# Fitting a minibinder to a helical face of OHCU decarboxylase

A protein surface that mixes hydrocarbon with exposed polar groups makes two demands on a partner. Its nonpolar patches must be covered by side chains of matching shape, and any polar group that loses access to water needs a new hydrogen bond in return. A 70-residue minibinder faced this problem on a largely helical site of bacterial 2-oxo-4-hydroxy-4-carboxy-5-ureidoimidazoline (OHCU) decarboxylase. All structures and binding effects described here were predicted by computation, and none was measured.

Target sequence: MTTSSTQPTSSLDELNTMAHGDFVAALGEVFEYAPWVAQSAARQRPFASIDALHGAMLAAVHTSPYEQAVQFLCGHPELSASAVRAGTLTSDSQQEQQSAGLGHLEKEQSERLDALNQTYRTRHGFPFIACVRHYTRTGLFAELASRTERDTEQEFAEALRQIGFISRLRLAQRVRTTLW

Starting binder sequence: SKKLMKAYYIIQAFTLLDIAANGQSQFLPKAISAYEILKKLIDDDDDDDDDDDDEEYLRILAIIRRRLSQ

Backbone model:
């Protein structure tokens, strides 16, 4: 098994046995600005697999009161060429949006992205959330335009589903798969 | 809004049921709690809602209830 990471990693066994504070330090950024997710998951240890760990983290989100869930969505960064260029995103968001080429948008594309984000946010009351690794750049523009037109209840479910994809990839980057 | 809040607890109930079914049955009580919150939201809602919405919510509650009993 190979590990390639620009951040510290822990094996599942280490995560299952480390102190609570160390666990939260290791995984607290997997969910954007929501270290309480890792705090809750730590109390569910031990985990038999990375999928079980991720499931416990998702359960923490899905045991939140409605108002907390809305605030959690609203804390997520939108896709933004200017934010990528300015380096104002979290490390994970920066890497993800940069990998999608968003730092290289021409001015007109960047302005169109900002306008689409504003329309989405105005209609639904939370930011557009998508796992950018699942889309081409053209696909992200199409997805944003299409999802703006959906019912807000449908989009609430989709945003949470996308957070599931985002967090699973971020978790996989932090959990070292050690064969021996 | 009340409609979005009900949607959230529907999502919560099904998500927790799926997590519990995927080897983490310790989350089943939380799925039950989501169901009870949803049921209370539906029961406490006034008659301003469309009757078709009420019937759909009752079908959703029945589906969740059946999964909880399995």
């Amino acid at each position: 098994m190979t590990t390639s990471s620009t951040q510290p990693t822990s094996s599942l066994d280490e995560l299952n046995t480390m102190a609570h504070g160390d666990f939260v330090a290791a995984l607290g950024e997997v969910f954007e600005y929501a270290p309480w997710v890792a705090q809750s998951a730590a109390r569910q240890r031990p985990f038999a697999s990375i999928d079980a760990l991720h499931g416990a983290m998702l359960a923490a989100v899905h045991t939140s009161p409605y108002e907390q869930a809305v605030q959690f969505l609203c804390g997520h960064p939108e896709l933004s060429a200017s934010a990528v260029r300015a380096g104002t995103l979290t490390s994970d968001s920066q890497q993800e949006q940069q990998s999608a080429g968003l730092g290289h948008l021409e001015k007109e594309q960047s302005e169109r992205l900002d306008a689409l984000n504003q329309t989405y946010r105005t209609r639904h009351g939370f930011p557009f959330i998508a796992c950018v690794r699942h889309y081409t750049r053209t696909g992200l523009f199409a997805e944003l335009a299409s999802r703006t037109e959906r019912d807000t209840e449908q989009e609430f479910a989709e945003a949470l589903r996308q957070i599931g994809f985002i967090s699973r990839l971020r978790l996989a980057q932090r959990v070292r798969t050690t064969l021996w | 809004s009340k409609k979005l809040m009900k949607a959230y607890y529907i999502i919560q109930a099904f998500t927790l049921l799926d997590i519990a079914a995927n080897g983490q049955s310790q989350f089943l009580p939380k799925a039950i709690s989501a169901y009870e919150i949803l049921k209370k939201l539906i029961d406490d809602d006034d008659d301003d809602d469309d009757d078709d919405d009420d019937e759909e919510y009752l079908r959703i509650l029945a589906i969740i209830r059946r999964r909880l009993s399995q």

The site comprised target Q44, F47 and the stretch from A52 to A69, together with a second helical segment bearing T152, E153, F156, A157 and L160. The binder's first helix lay across both parts and supplied most of the contacts, while the following loop and second helix supplied the rest. At each step, a script made one substitution in the best design so far, and the variant was compared with that design.

## Step 1: K30S

Binder K30, in the second helix, rested against target T63 and was replaced by serine. The substitution was predicted to be beneficial, and it was carried forward.

S30 only grazed T63, so no new contact explained the gain. Lysine is long, flexible and charged, and holding it against a neutral threonine may have cost more than the contact returned.

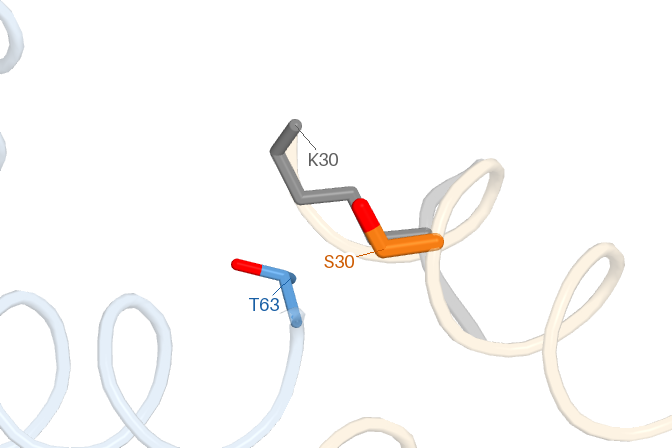
K30S is shown beside target T63, with the old side chain in gray, the new one in orange and target residues in blue. Only one of the repeated predictions is pictured each time, with dashes for its possible hydrogen bonds; a bond that most other predictions lack is treated as absent in the text.

## Step 2: M5E

In the first helix, binder M5 lay against the ring of target Y66. Exchanging it for glutamate was predicted to be neutral, and methionine stayed.

E5 still leaned on Y66. The methylene groups of glutamate could probably stand in for part of the methionine while the carboxylate remained in water.

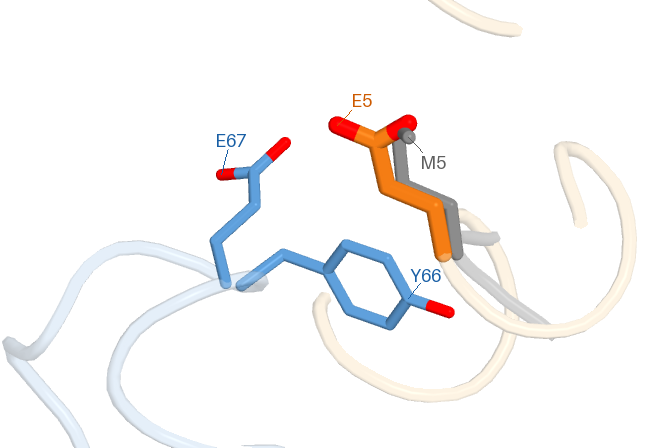
M5E is shown with target Y66 and E67.

## Step 3: I11S

Binder I11, also in the first helix, made nonpolar contacts with target F156 and A157. With serine in its place, predicted affinity fell sharply, and the variant was discarded.

S11 merely brushed target H62 and L160. Binder Y8 also lost its contact with target S64, and binder Q12 lost its hydrogen bond to the S64 backbone. A small hydroxyl side chain probably left the hydrophobic patch poorly covered and loosened the neighboring interactions.

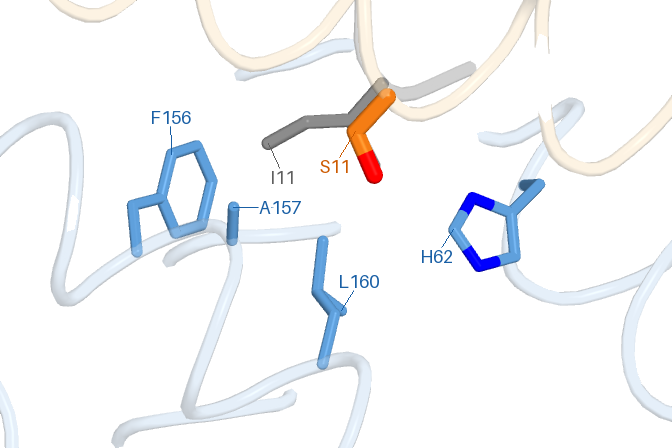
I11S is shown among target H62, F156, A157 and L160.

## Step 4: Y8R

Binder Y8 donated a hydrogen bond to the backbone of target S64 and nestled among S64, Y66, A69, F156 and L160. It was changed to arginine. The predicted effect was strongly negative, so tyrosine was retained.

The variant could not be placed on the target with confidence, which left no reliable contacts to interpret. Arginine can donate hydrogen bonds, but it lacks an aromatic ring, and its charge would probably be costly to bury in such nonpolar surroundings.

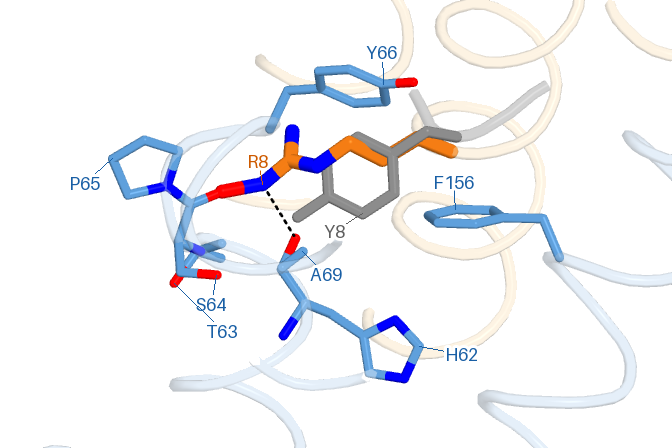
Y8R is shown with target H62, T63, S64, P65, Y66, A69 and F156.

## Step 5: Q12S

One helical turn beyond Y8, binder Q12 lay against target H62 and formed hydrogen bonds with the backbone of H62 and S64. The variant with serine here was superior by the score. Carrying K30S+Q12S, it became the best design so far.

S12 kept the contact with H62 and formed a hydrogen bond to it, although the glutamine's backbone bonds were gone and binder Y8 no longer pressed against target S64. A short side chain has little motion to lose on binding, so a well-placed hydroxyl may have been worth more than a flexible amide.

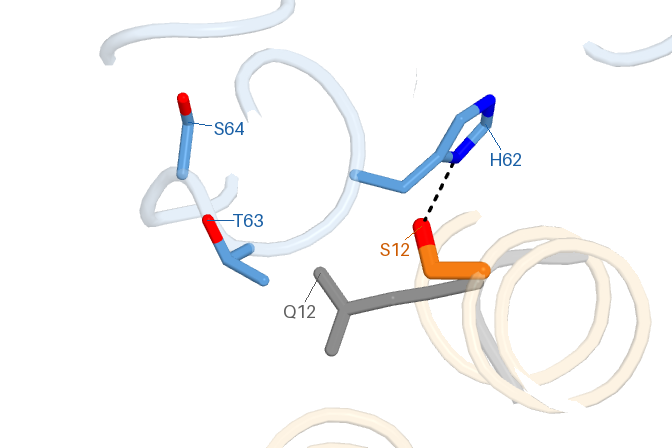
Q12S is shown beside target H62, T63 and S64.

## Step 6: I63E

Binder I63 sat in the third helix and had no persistent contact with the target. Glutamate was introduced there. Predicted affinity was essentially unchanged, and isoleucine remained.

E63 did not engage the target either. Even this large change in chemistry apparently mattered little away from the interface.

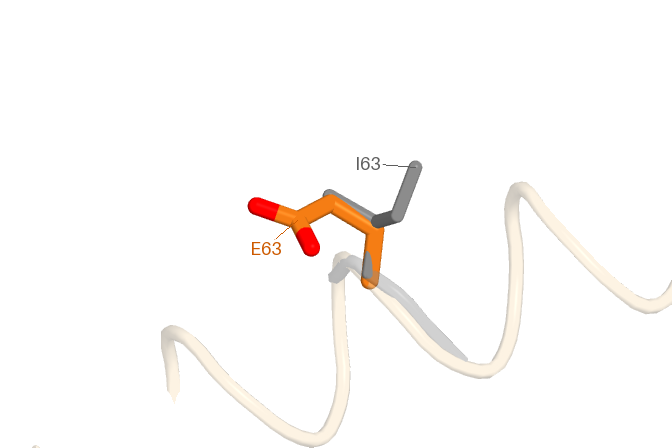
I63E is shown alone, with no target residue close enough to be drawn.

## Step 7: Q24L

From the loop after the first helix, binder Q24 touched target A52 and formed a hydrogen bond with its backbone. Leucine at this position was predicted to be deleterious and was not kept.

L24 contacted target A52 and G55, and a hydrogen bond appeared between binder Q26 and target Q44. Leucine's side chain cannot form hydrogen bonds, however, and the added contacts apparently did not repay the loss of the bond to A52.

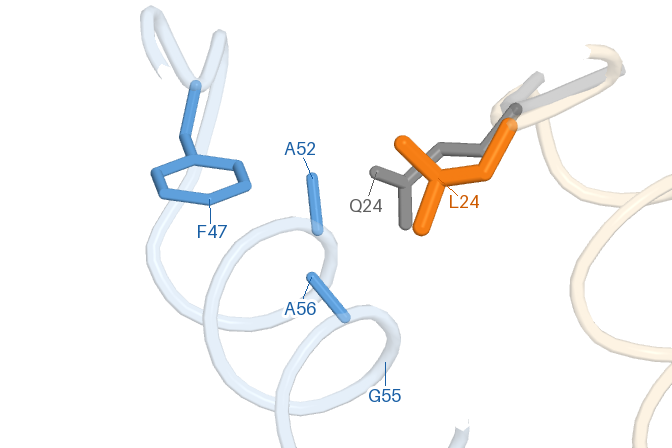
Q24L is shown with target F47, A52, G55 and A56.

## Step 8: M5E

Binder M5, still in contact with target Y66, was again replaced by glutamate, this time in the design containing S12. The variant was expected to be neither a stronger nor a weaker binder, and methionine was retained.

E5 preserved the Y66 contact but lay close to the like charge of target E67. Any repulsion seemed to cost little, perhaps because water screened the two carboxylates.

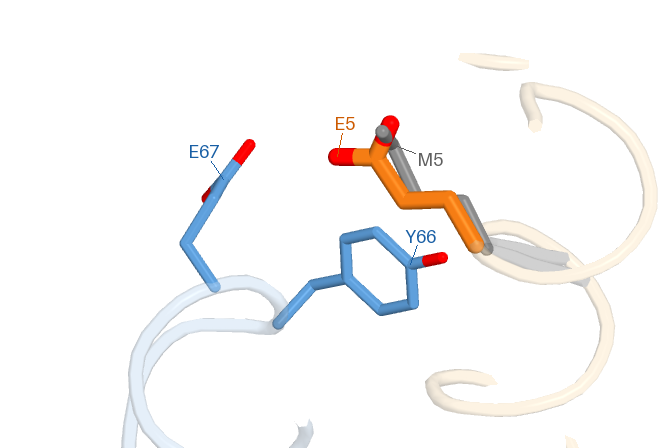
M5E is shown next to target Y66 and E67.

## Step 9: Y8T

Binder Y8 now formed hydrogen bonds with the backbone of target V61 and S64, and its ring met Y66, A69, F156 and L160. Threonine was put in its place. This variant was far inferior by the score and was rejected.

T8 still touched Y66 and F156, but it reached neither A69 and L160 nor the backbone groups. Binder L4 also lost contact with target T152. Together with Y8R, this suggested that the pocket favored a large neutral ring that both filled it and carried a hydroxyl to the backbone.

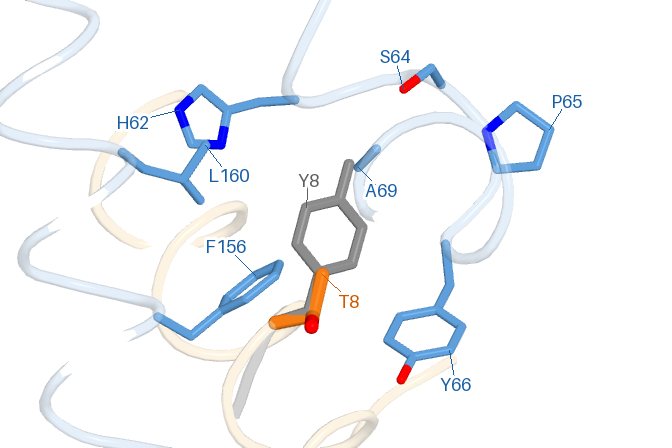
Y8T is shown with target H62, S64, P65, Y66, A69, F156 and L160.

## Step 10: I11V

In the best design so far, binder I11 rested on target A157. Shortening it to valine had no appreciable predicted effect, and isoleucine was kept.

V11 maintained the A157 contact, and binder Q26 gained a hydrogen bond to target Q44. Unlike serine, valine preserves the nonpolar character of isoleucine and its branch at the beta carbon, which was probably enough here.

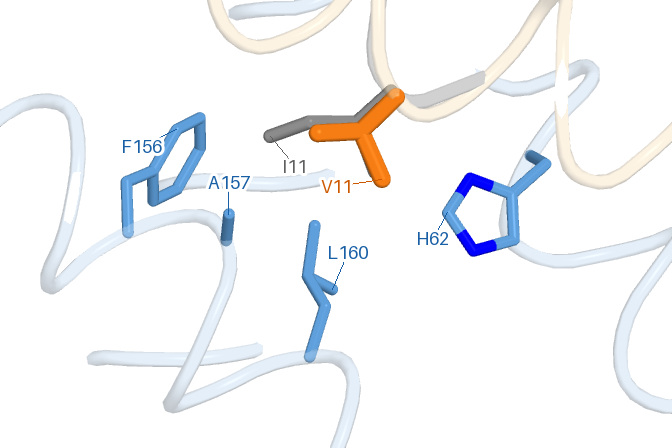
I11V is shown among target H62, F156, A157 and L160.

## Step 11: L4V

Near the start of the first helix, binder L4 bridged the two parts of the site by touching target Y66, T152, E153 and F156. A change to valine was predicted to be neutral and was not adopted.

V4 reached the same residues, so the smaller hydrocarbon seemed sufficient. The bond from binder Q26 to target Q44 appeared again, but it had now accompanied both neutral and negative predictions and gave little sign of being decisive.

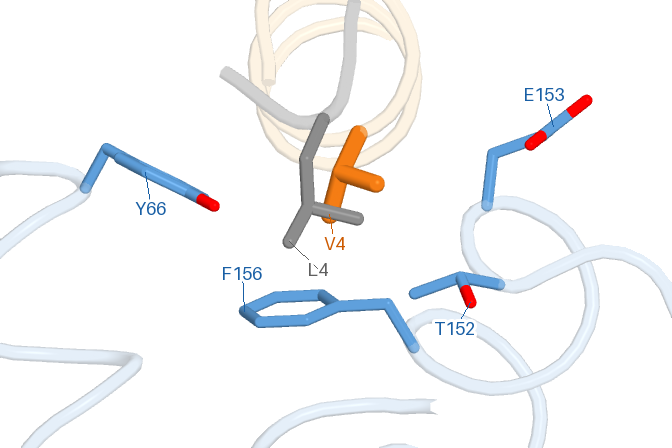
L4V is shown with target Y66, T152, E153 and F156.

## Step 12: I11L

Binder I11, lying against target A157, was next exchanged for its isomer leucine. The result was expected to be a much weaker binder, so isoleucine stayed.

L11 found no lasting contact, and the binder shifted on the target. Binder I19 lost touch with target L58, and binder Q24 lost its hydrogen bond to the A52 backbone. Leucine branches one carbon farther from the main chain than isoleucine or valine does. Taken with the serine result, this implied that position 11 needed nonpolar bulk close to the helix.

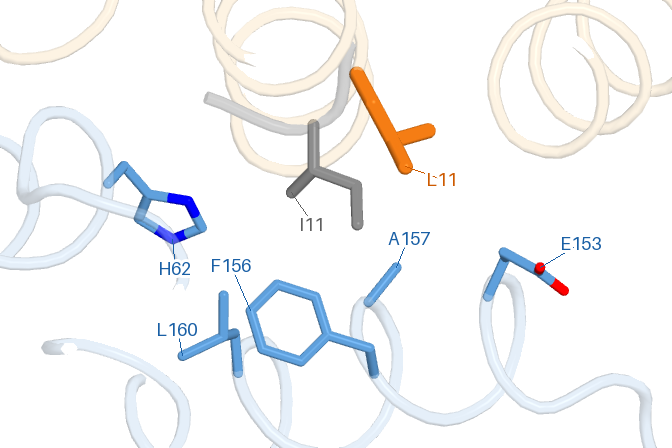
I11L is shown with target H62, E153, F156, A157 and L160.

## Step 13: L16Y

Binder L16, farther along the first helix, sat against target A59 and H62. When it was enlarged to tyrosine, predicted affinity fell steeply, and the substitution was dropped.

No dependable bound arrangement emerged, so the cause could only be inferred. The target helix may have left too little room for a long, rigid ring.

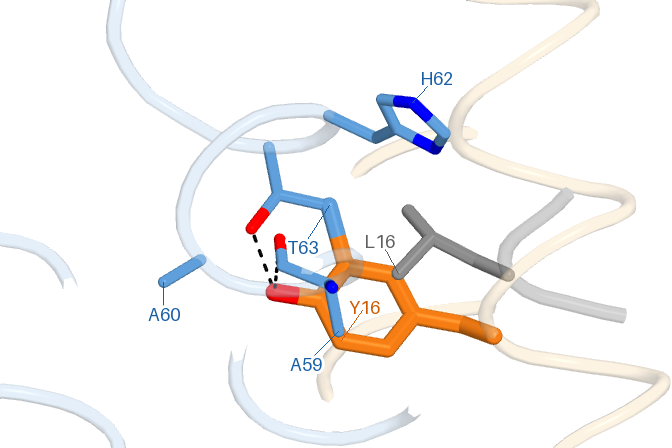
L16Y is shown with target A59, A60, H62 and T63.

## Step 14: K3R

Binder K3, at the beginning of the first helix, lay alongside target E153 and was changed to arginine. The predicted effect was negligible, and lysine remained.

R3 kept the contact and added a salt bridge with E153. Ion pairs at an interface's edge compete with hydration, which may explain why this one brought no clear gain.

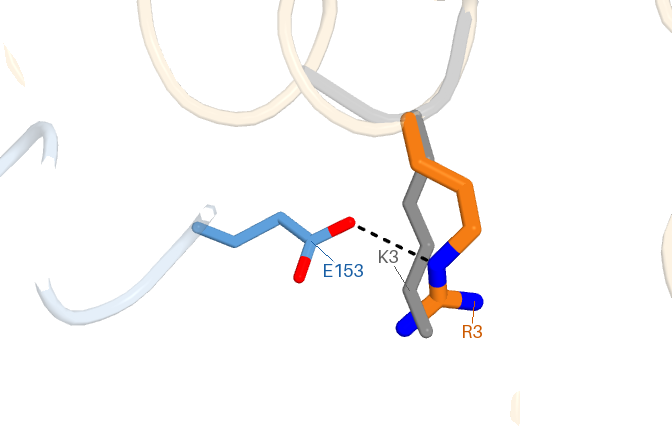
K3R is shown beside target E153.

## Step 15: L16I

Isoleucine was then tried in place of binder L16, which touched target A59 and H62. The two designs were comparable by the score, and leucine was kept.

I16 contacted H62 but no longer A59, while binder S12 gained a hydrogen bond to the H62 backbone. Given the tyrosine result, size seemed to matter more than branching at this position.

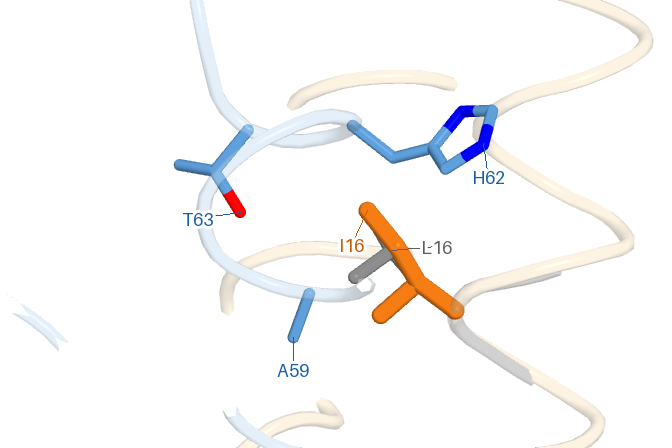
L16I is shown with target A59, H62 and T63.

## Step 16: Q26N

Binder Q26, in the second helix, made only glancing contact with target Q44. It was shortened to asparagine. Predicted affinity held level, and the best design so far was unchanged.

N26 formed a hydrogen bond with Q44. Both amides could probably bond about as well to water, leaving little net benefit.

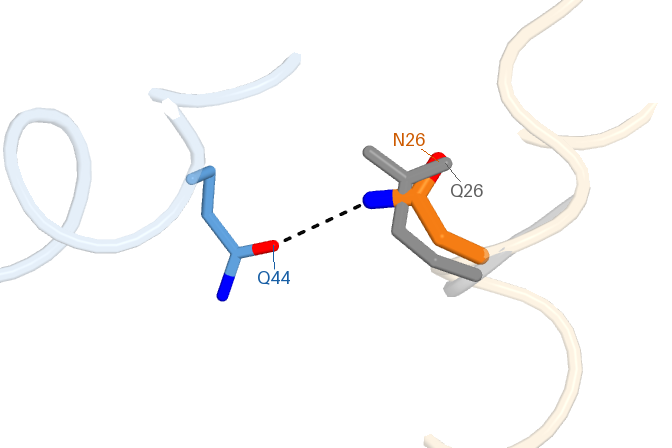
Q26N is shown beside target Q44.

## Step 17: M5K

Binder M5, against target Y66, was replaced by lysine. This substitution was predicted to be strongly deleterious and was not retained.

K5 still touched Y66, but the binder moved. Binder Q24 lost both its contact and its hydrogen bond with target A52, and binder F27 left target Q44. Binder L58 and L61 instead met target P65 and T63, respectively, and binder R65 formed a hydrogen bond with target S40.

The local contacts did not explain this shift. Glutamate had been tolerated, so charge as such was not the problem, and nearby target E67 might even have been expected to favor lysine.

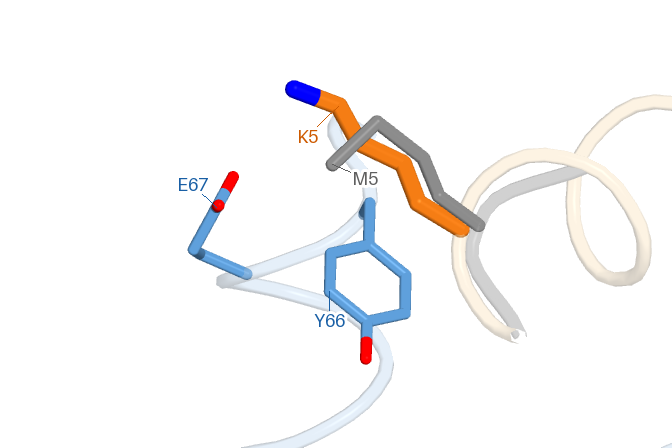
M5K is shown with target Y66 and E67.

## The resulting design

The best design overall carried K30S+Q12S. It was far superior to the starting design by the score, and its interface was predicted with confidence.

Final binder sequence: SKKLMKAYYIISAFTLLDIAANGQSQFLPSAISAYEILKKLIDDDDDDDDDDDDEEYLRILAIIRRRLSQ

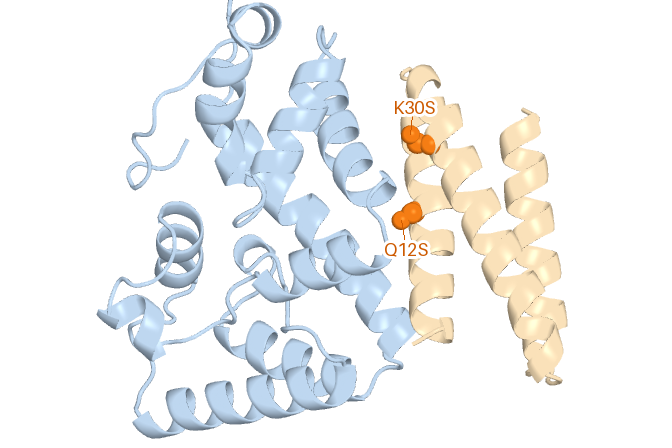
The whole final complex is shown with the target in pale blue, the binder in pale orange and the side chains that differ from the start as orange spheres.

## What this target wants from a binder

The predictions favored an interface carried by the binder's first helix. Position 8 called for tyrosine, with its ring among target Y66, A69, F156 and L160 and its hydroxyl at the backbone of V61 and S64. Position 11 suited a beta-branched hydrocarbon, isoleucine or valine, against target A157. Position 16 accepted leucine or isoleucine beside target H62, and position 4 accepted leucine or valine. Binder A7, Y9, T15, I19 and F27 also contacted the target but were never varied.

Among the polar positions, the predictions favored serine at 12 to bond with target H62, serine over lysine at 30 near target T63, and glutamine at 24 to bond with the backbone of target A52. An added salt bridge from position 3 or hydrogen bond from position 26 brought no predicted gain.

The substitutions to avoid, by these predictions, were arginine or threonine at 8, serine or leucine at 11, tyrosine at 16, leucine at 24 and lysine at 5. The favored design kept its closely fitted nonpolar side chains and its backbone bonds from Y8 and Q24, while replacing two long polar side chains with short ones.